User: An exposed tryptophan sits on a helix of this winged helix family transcriptional regulator from Nocardioides. How should a minibinder fit around it and its neighbors?

The target sequence is MLAVQDVRLDPGSRRVWRGETEIRLSRKEFQLLHALMVRPGDIVTRGELMADVWQTSFYTNSKTIDVHLGWLRRKLGDDPRSPTLITTHRGRGLRFEASADTVAS

The starting binder is GGYYYMEKAFKKLEEFFEEFEKFYEKAKKDNKELTIAEILELYAKENPEKMRKVFKLMYGVDPDNISPEIYDFYISDLADAYDDYQSYKRLLQ

This is the structural model for those sequences.
Amino acid sequence: MLAVQDVRLDPGSRRVWRGETEIRLSRKEFQLLHALMVRPGDIVTRGELMADVWQTSFYTNSKTIDVHLGWLRRKLGDDPRSPTLITTHRGRGLRFEASADTVAS
Amino acid sequence: GGYYYMEKAFKKLEEFFEEFEKFYEKAKKDNKELTIAEILELYAKENPEKMRKVFKLMYGVDPDNISPEIYDFYISDLADAYDDYQSYKRLLQ
């Protein structure tokens, strides 16, 4: 069981909660969230995500990560204009924030 | 920025999925064992221009100009994106 902020993720059952509410994720959304939550506070590069989640060293001008992240954010209630869970760092990658306070600064 | 770019891509992708869903539902009625990826391949045979548009939108490529291995990878990813879309629609109900 991974737990960061009010998000809990069980790798064995592929189940996710935000607070007390279970969030139903697709396979890809779960894999993306899991890859970020194993390294809270760390930037995971787009190349690492393609390798770990899409299982390819192939990297292109693709909207793949961004589309799945967009659906994931909507399901988690993480506002992309002011995210508190998953932040995008242009040219670097994505980060699951260890605490909501770090995003606000 | 990134938010505005994603909203445009989402809207166009949702439009594609709304049209595809009619085909998907009919295919599933005929054979419940078909996967989303298999149904997308059937859809591509009947609607090649729509598949070209969504491939250019999502992957920046023409599906007729890539190797079969890359094509299969993108079909699988598009199937996963449709699964995201279906899951989100169920959440809204």

Advisor: Every structure and binding effect here is a prediction, and none of these binders has been made or tested. That tryptophan, the target's W71, shares its helix with T64, V67 and H68, and the binder's first and fourth helices lie against it. Each mutant is compared with the template, the best design so far.

User: In the binder's first helix, F10 rests on the target's G70, W71 and R74. In its fourth, Y74 contacts target F58 and T60, D84 hydrogen-bonds to target S26 and H68 near E29, and Y88 lies on target W71, R74 and K75. What do F10M, Y74F, D84E and Y88F do?

Advisor: Predicted binding is reduced, and no reliable pose emerges. Both tyrosines lose their hydroxyls and a longer acid may approach the target's E29, but the effects cannot be separated.

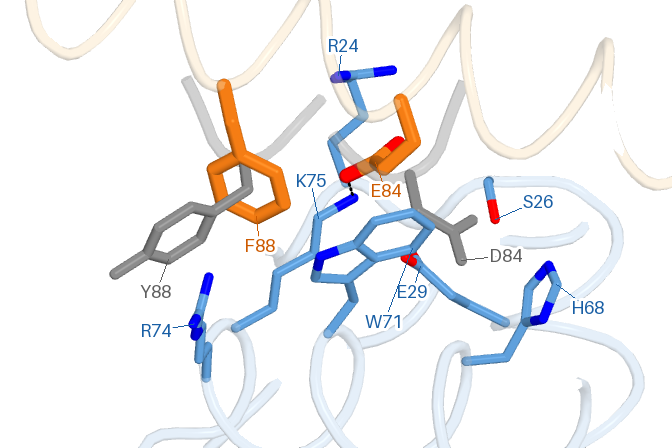
D84E and Y88F near target E29, H68 and W71, with old side chains gray, new ones orange and target residues blue. The close-ups each come from a single predicted structure, whose polar contacts are dashed; the discussion ignores those that don't recur across predictions.

User: What about M6L, M58Y and D77E? Binder M6 touches target D66, M58 in the third helix meets target K63 and V67, and D77 in the fourth hydrogen-bonds to target W54, T64 and H68.

Advisor: These are predicted to destabilize the complex, leaving its geometry uncertain. Glutamate may be too long for the aspartate's hydrogen bonds.

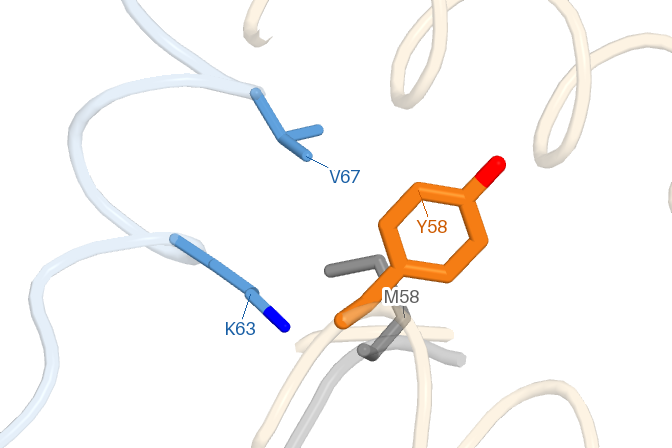
M58Y beside target K63 and V67.

User: And F10M with V54A, F73H and A81L? Binder V54 has no lasting contact, F73 rests on target W54 and T56, and A81 grazes target V67, H68 and W71.

Advisor: Predicted binding is improved, and this mutant becomes the template. M10 keeps target G70 and W71, H73 moves onto target F58, and A54 stays clear. L81 packs against W71, plausibly filling space that alanine leaves empty.

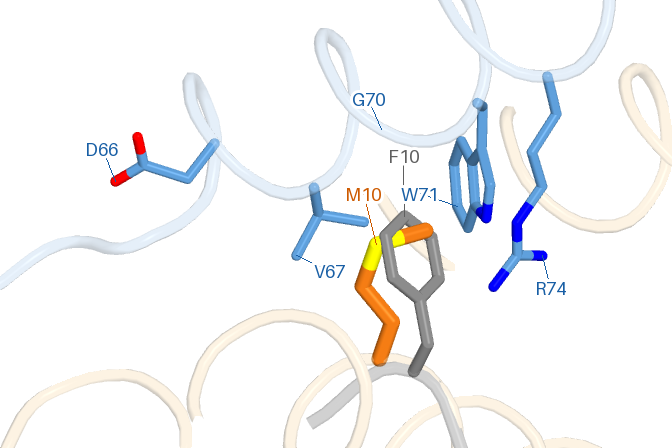
F10M beside target G70, W71 and R74.

User: Binder Y59 brushes target N61, while Y85 and Y88 both lie on target W71, and Y88 also contacts K75 and R74. How do Y59F, Y85R and Y88L fare?

Advisor: They are predicted to be damaging. The binder shifts, and F59 gains backbone hydrogen bonds to target T60 and N61. However, R85 and L88 leave W71, and binder E14 loses its salt bridge to target R74. Uncovering the tryptophan probably contributes.

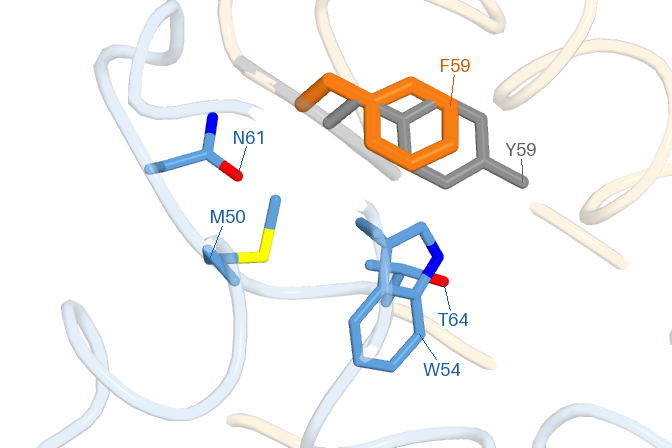
Y59F near target N61 and T64, with the old binder superposed on the new pose.

User: Take Y3R, M58R, Y85F and L91F. Besides the contacts of M58 and Y85, these involve binder Y3 on target P80 and R81, and L91 on target R24 and L25.

Advisor: Predicted binding is sharply reduced, with no dependable pose. The new arginines may be repelled by the target's R81 and K63.

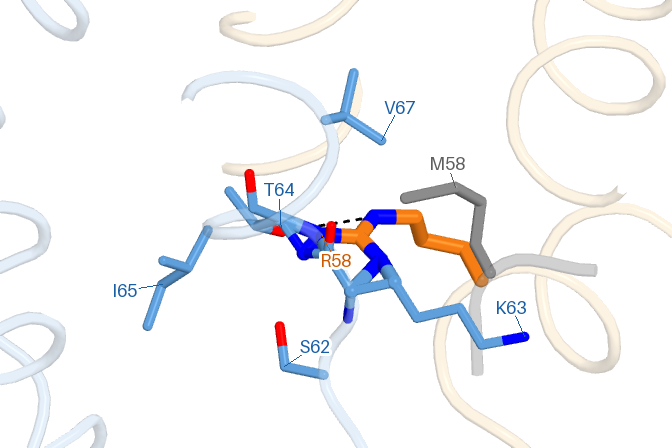
M58R near target K63 and V67.

User: Binder H73 sits on target F58, D84 now contacts target K28 and H68, and L91 lies on target R24 and L25. What of H73N, D84S and L91N?

Advisor: The combination is predicted to be strongly advantageous and becomes the template. In a shifted pose, S84 hydrogen-bonds to target E29 and K75 and touches W71, while N73 and N91 contribute little contact. Binder K56 and M58 gain backbone hydrogen bonds to target N61 and T64. Replacing an acid near E29 with a small hydrogen-bond donor plausibly helps, though no substitution is isolated.

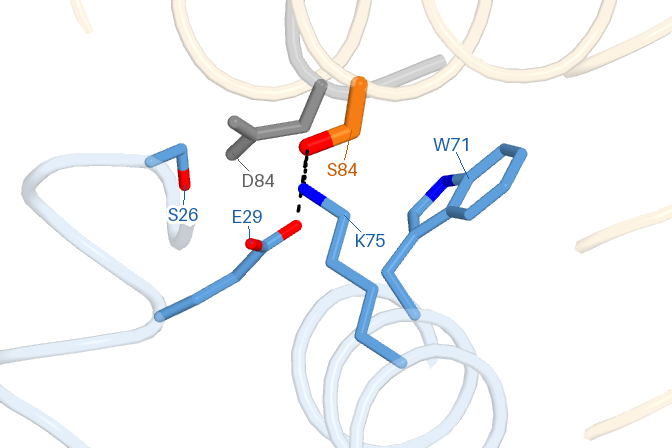
D84S among target S26, E29, W71 and K75, with the old binder superposed on the new pose.

User: How about Y4D, N65K and Y85F? Binder Y4 has no regular partner, N65 in a loop skims target F58, and Y85 now only skims target W71.

Advisor: A large destabilization of the complex is predicted. F85 packs on W71, and D4 and K65 make no stable contact. The new backbone bonds to target N61 and T64 disappear, although the substituted residues' contacts do not explain why.

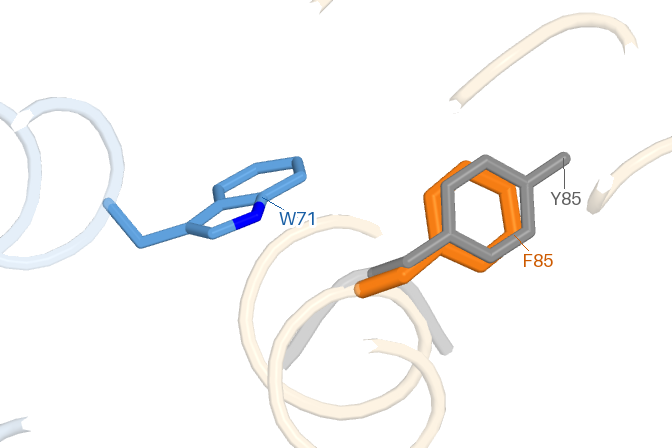
Y85F beside target W71.

User: Binder M6 touches target D66 and L69, G60 bonds through its backbone to target T60, I70 rests on target F58, and N73 grazes target W54 and Q55. What follows from M6F, G60K, I70L and N73F?

Advisor: Predicted binding is greatly reduced. F6 lies on target D66, V67 and G70, and F73 on T56, but L70 leaves F58. Backbone bonds from binder positions 56, 58 and 60 vanish, perhaps because that turn needs glycine's flexibility.

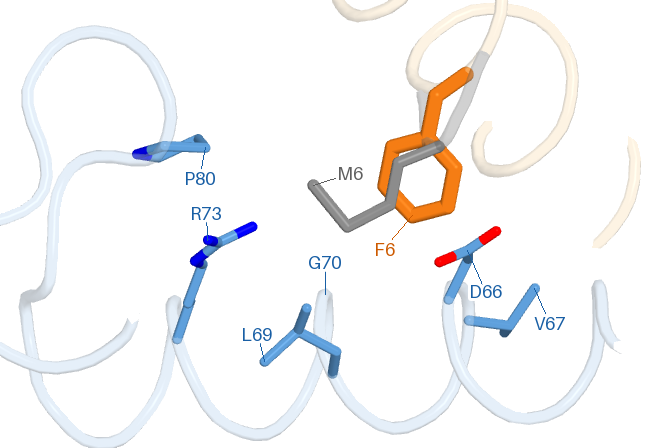
M6F near target D66, V67, L69 and G70.

User: Consider Y59P, L81F, S84V and S87A. Binder Y59 now pairs with the backbone of target T60 and N61, L81 covers target V67 and H68, S84 bonds to target E29 and K75, and S87 brushes target R24.

Advisor: They are predicted to be severely damaging, and the binder cannot be placed reliably. Proline lacks a backbone amide hydrogen and valine lacks a hydroxyl, so both could break hydrogen bonds.

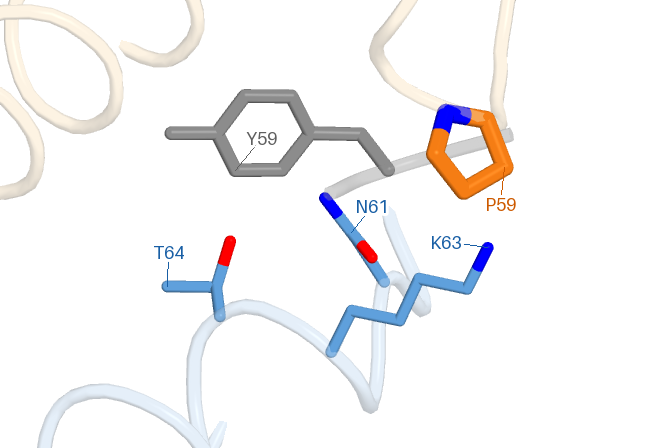
Y59P near target N61, K63 and T64.

User: Binder D80 hydrogen-bonds to target S26 and the backbone of R27 and K28, while S84 and Y88 touch target W71. What happens with D80N, S84L and Y88F?

Advisor: Predicted binding is much reduced, with no convincing pose. Aspartate suits the exposed backbone amides at the start of a helix, so neutral asparagine may hold them less well. Leucine also cannot replace serine's hydrogen bonds.

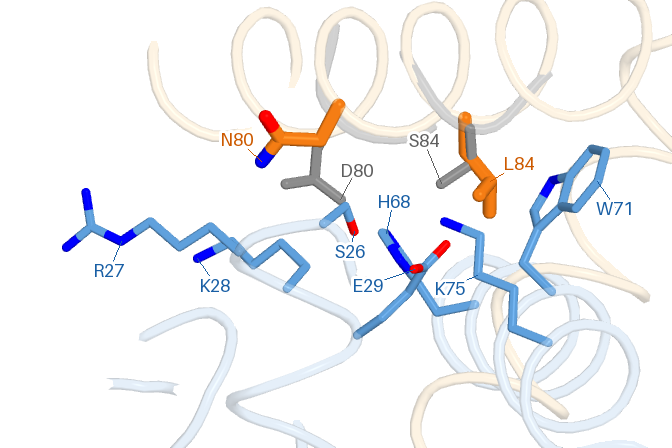
D80N and S84L near target S26, R27, K28 and E29, with the mutant superposed on the template's pose.

User: And M10R, G60L, L81N and D83Q? Binder M10 covers target V67, G70 and W71, G60 meets target T60, L81 meets target V67 and H68, and D83 forms a salt bridge with target R24.

Advisor: These are predicted to destabilize the complex substantially. The binder shifts, with L60 on target N61 and N81 bonding to target T64 and H68. R10 comes close to the like-charged target R74, Q83 loses the salt bridge, and backbone pairing erodes, all plausible costs.

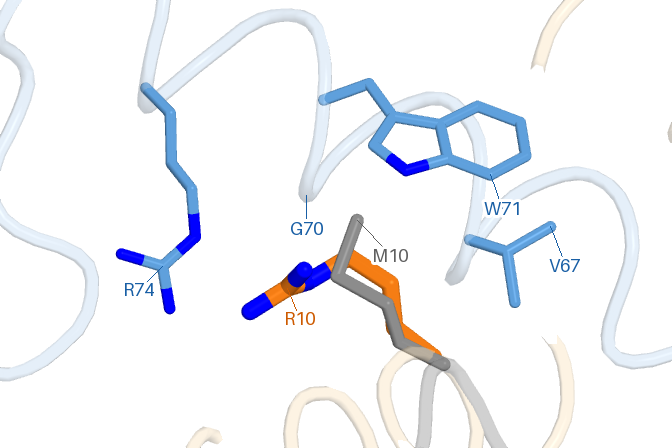
M10R beside target V67, G70, W71 and R74.

User: What about K56R, D80A and L81M, given binder K56's backbone bond to target N61, D80's grip on target S26 through K28, and L81's packing on target V67 and H68?

Advisor: The predicted damage is large. M81 spreads onto target T64 and W71 as well, but R56 and A80 lose contact and binder D83 parts from target R24. Extra packing apparently cannot replace these polar anchors.

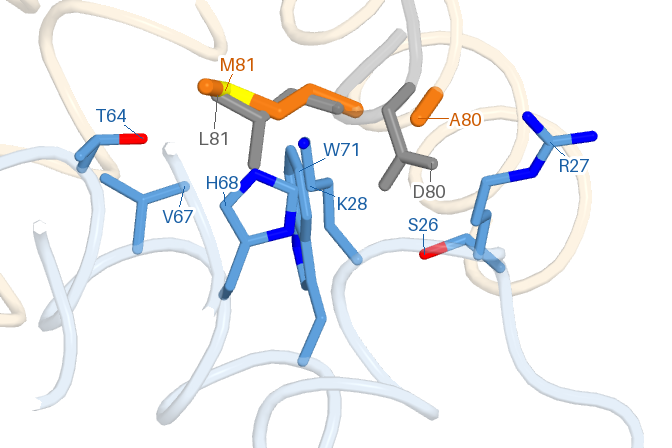
L81M and D80A near target S26, K28, V67 and H68.

User: Suppose M6F and N73F come with Y5E and P68K. Binder Y5 grazes target R90, P68 has no regular partner, and M6 and N73 sit as before.

Advisor: Predicted binding is again strongly reduced. E5 and K68 find no partner, F6 trades target L69 for V67 and G70, and F73 lies on target W54 and T56. Backbone bonds to target T60, N61 and T64 are lost. Both mutants with this phenylalanine pair lose backbone bonds, suggesting that its bulk alters the fit.

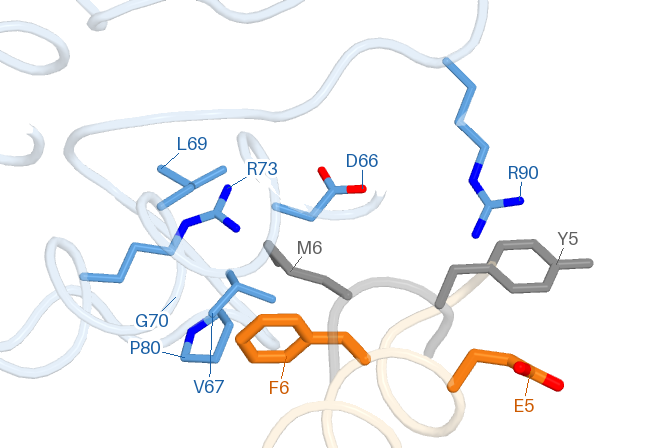
M6F and Y5E near target D66, L69, G70 and R90.

User: Binder Y74 now hydrogen-bonds to target T56 and the F58 backbone, and D77 to target W54, T64 and H68. Y85 and Y88 border target W71. What do Y74F, D77Y, Y85A and Y88R give?

Advisor: They are predicted to be highly damaging, and the pose is unresolved. Losing the hydroxyl, the carboxylate or the aromatic cover on W71 could each contribute.

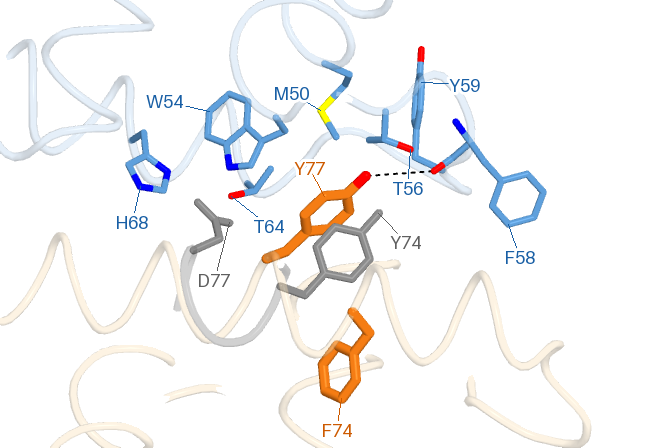
D77Y and Y74F near target W54, T56, F58 and H68.

User: What if D77Y comes with L57M and N65S? Binder L57 only brushes target N61 and K63, and N65 target F58.

Advisor: Predicted binding is heavily reduced. The binder shifts, M57 gains a backbone bond to target K63, and S65 makes no lasting contact. Y77 packs on target M50 and W54 without the aspartate's hydrogen bonds, which likely matter more.

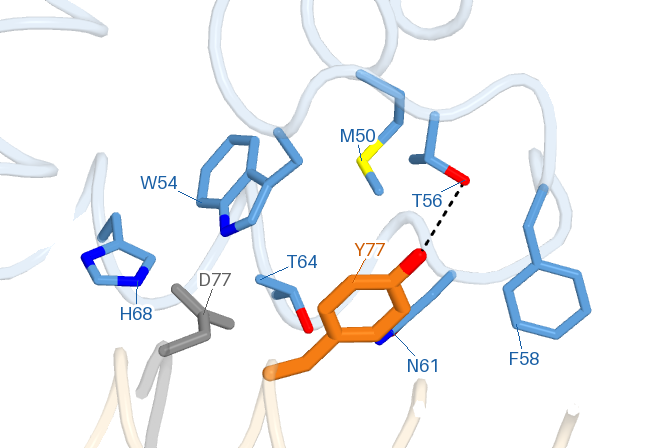
D77Y near target M50, W54, T64 and H68.

User: How do G2Q, Y5D, M58N and S84I fare? Binder G2 lacks a partner, Y5 skims target R90, M58 packs on target T64 and V67, and S84 bonds to target E29 and K75.

Advisor: Major destabilization is predicted, without a trustworthy pose. Asparagine offers V67 little hydrophobic surface, and isoleucine, like valine and leucine earlier, may be ill suited to serine's charged neighbors.

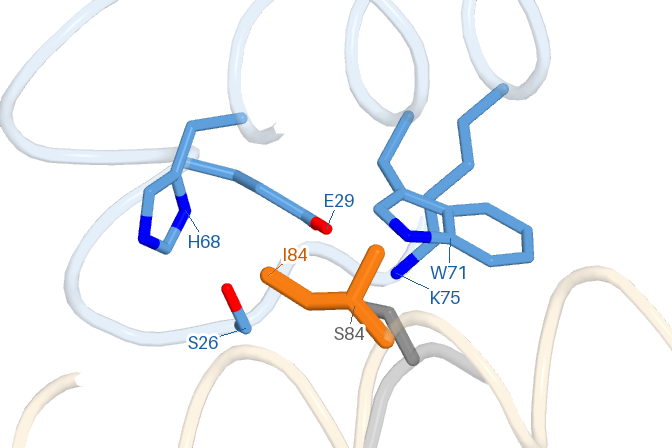
S84I near target E29, W71 and K75, with the mutant superposed on the template's pose.

User: And K56R, N65I and D77E? Binder K56 meets target N61, N65 skims target F58, and D77 bonds to target W54, T64 and H68.

Advisor: Predicted binding is reduced. The pose shifts, R56 and I65 make no stable contact, and E77 bonds to target S62 instead. The original site seems to need aspartate's length as well as its charge.

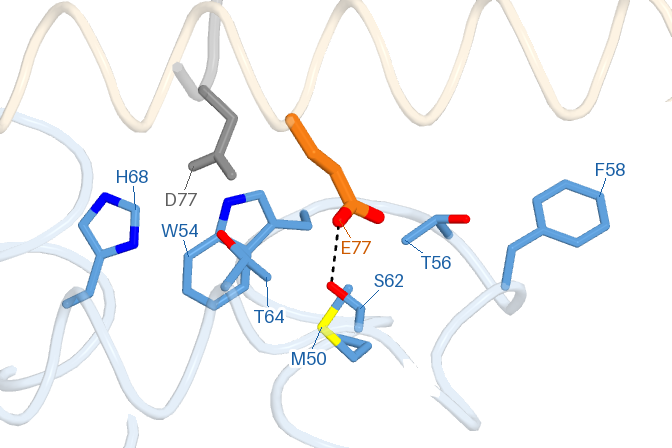
D77E near target W54, S62, T64 and H68.

User: Which design comes out best, and what does this target want?

Advisor: The best carries F10M, V54A, F73N, A81L, D84S and L91N. Its predicted binding is greatly improved over the start, and its interface is modelled with confidence.

Its sequence is GGYYYMEKAMKKLEEFFEEFEKFYEKAKKDNKELTIAEILELYAKENPEKMRKAFKLMYGVDPDNISPEIYDNYISDLADLYDSYQSYKRNLQ

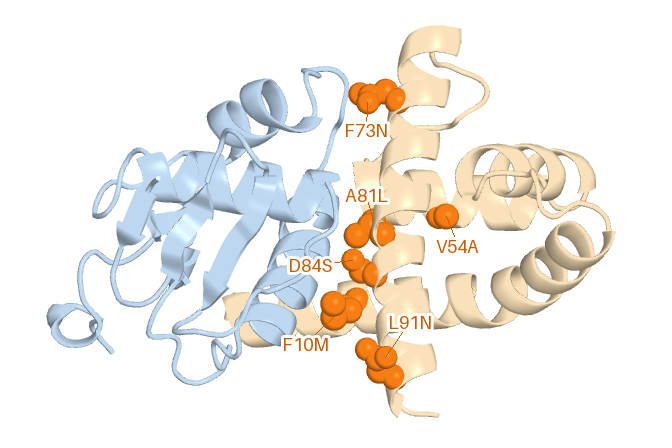
The final complex, with the target pale blue, the binder pale orange and side chains that differ from the start as orange spheres.

Because substitutions come in groups, each position's role is an inference. The predictions favor a hydrophobic core of binder M10, M58, L81 and Y88 over target V67 and W71, with binder I70 on target F58. Around it they favor precise polar partners: D77 for target W54, T64 and H68, D80 for target S26 through K28, D83 for target R24, a small S84 for target E29 and K75, and Y74's hydroxyl for target T56. Binder K56 and M58 through G60 should stay free to pair with the target's backbone between T60 and T64.

They disfavor longer or aromatic residues at binder position 77, neutral ones at 80, acidic or hydrophobic ones at 84, proline at 59, replacing glycine at 60, and arginines facing the target's positive charges.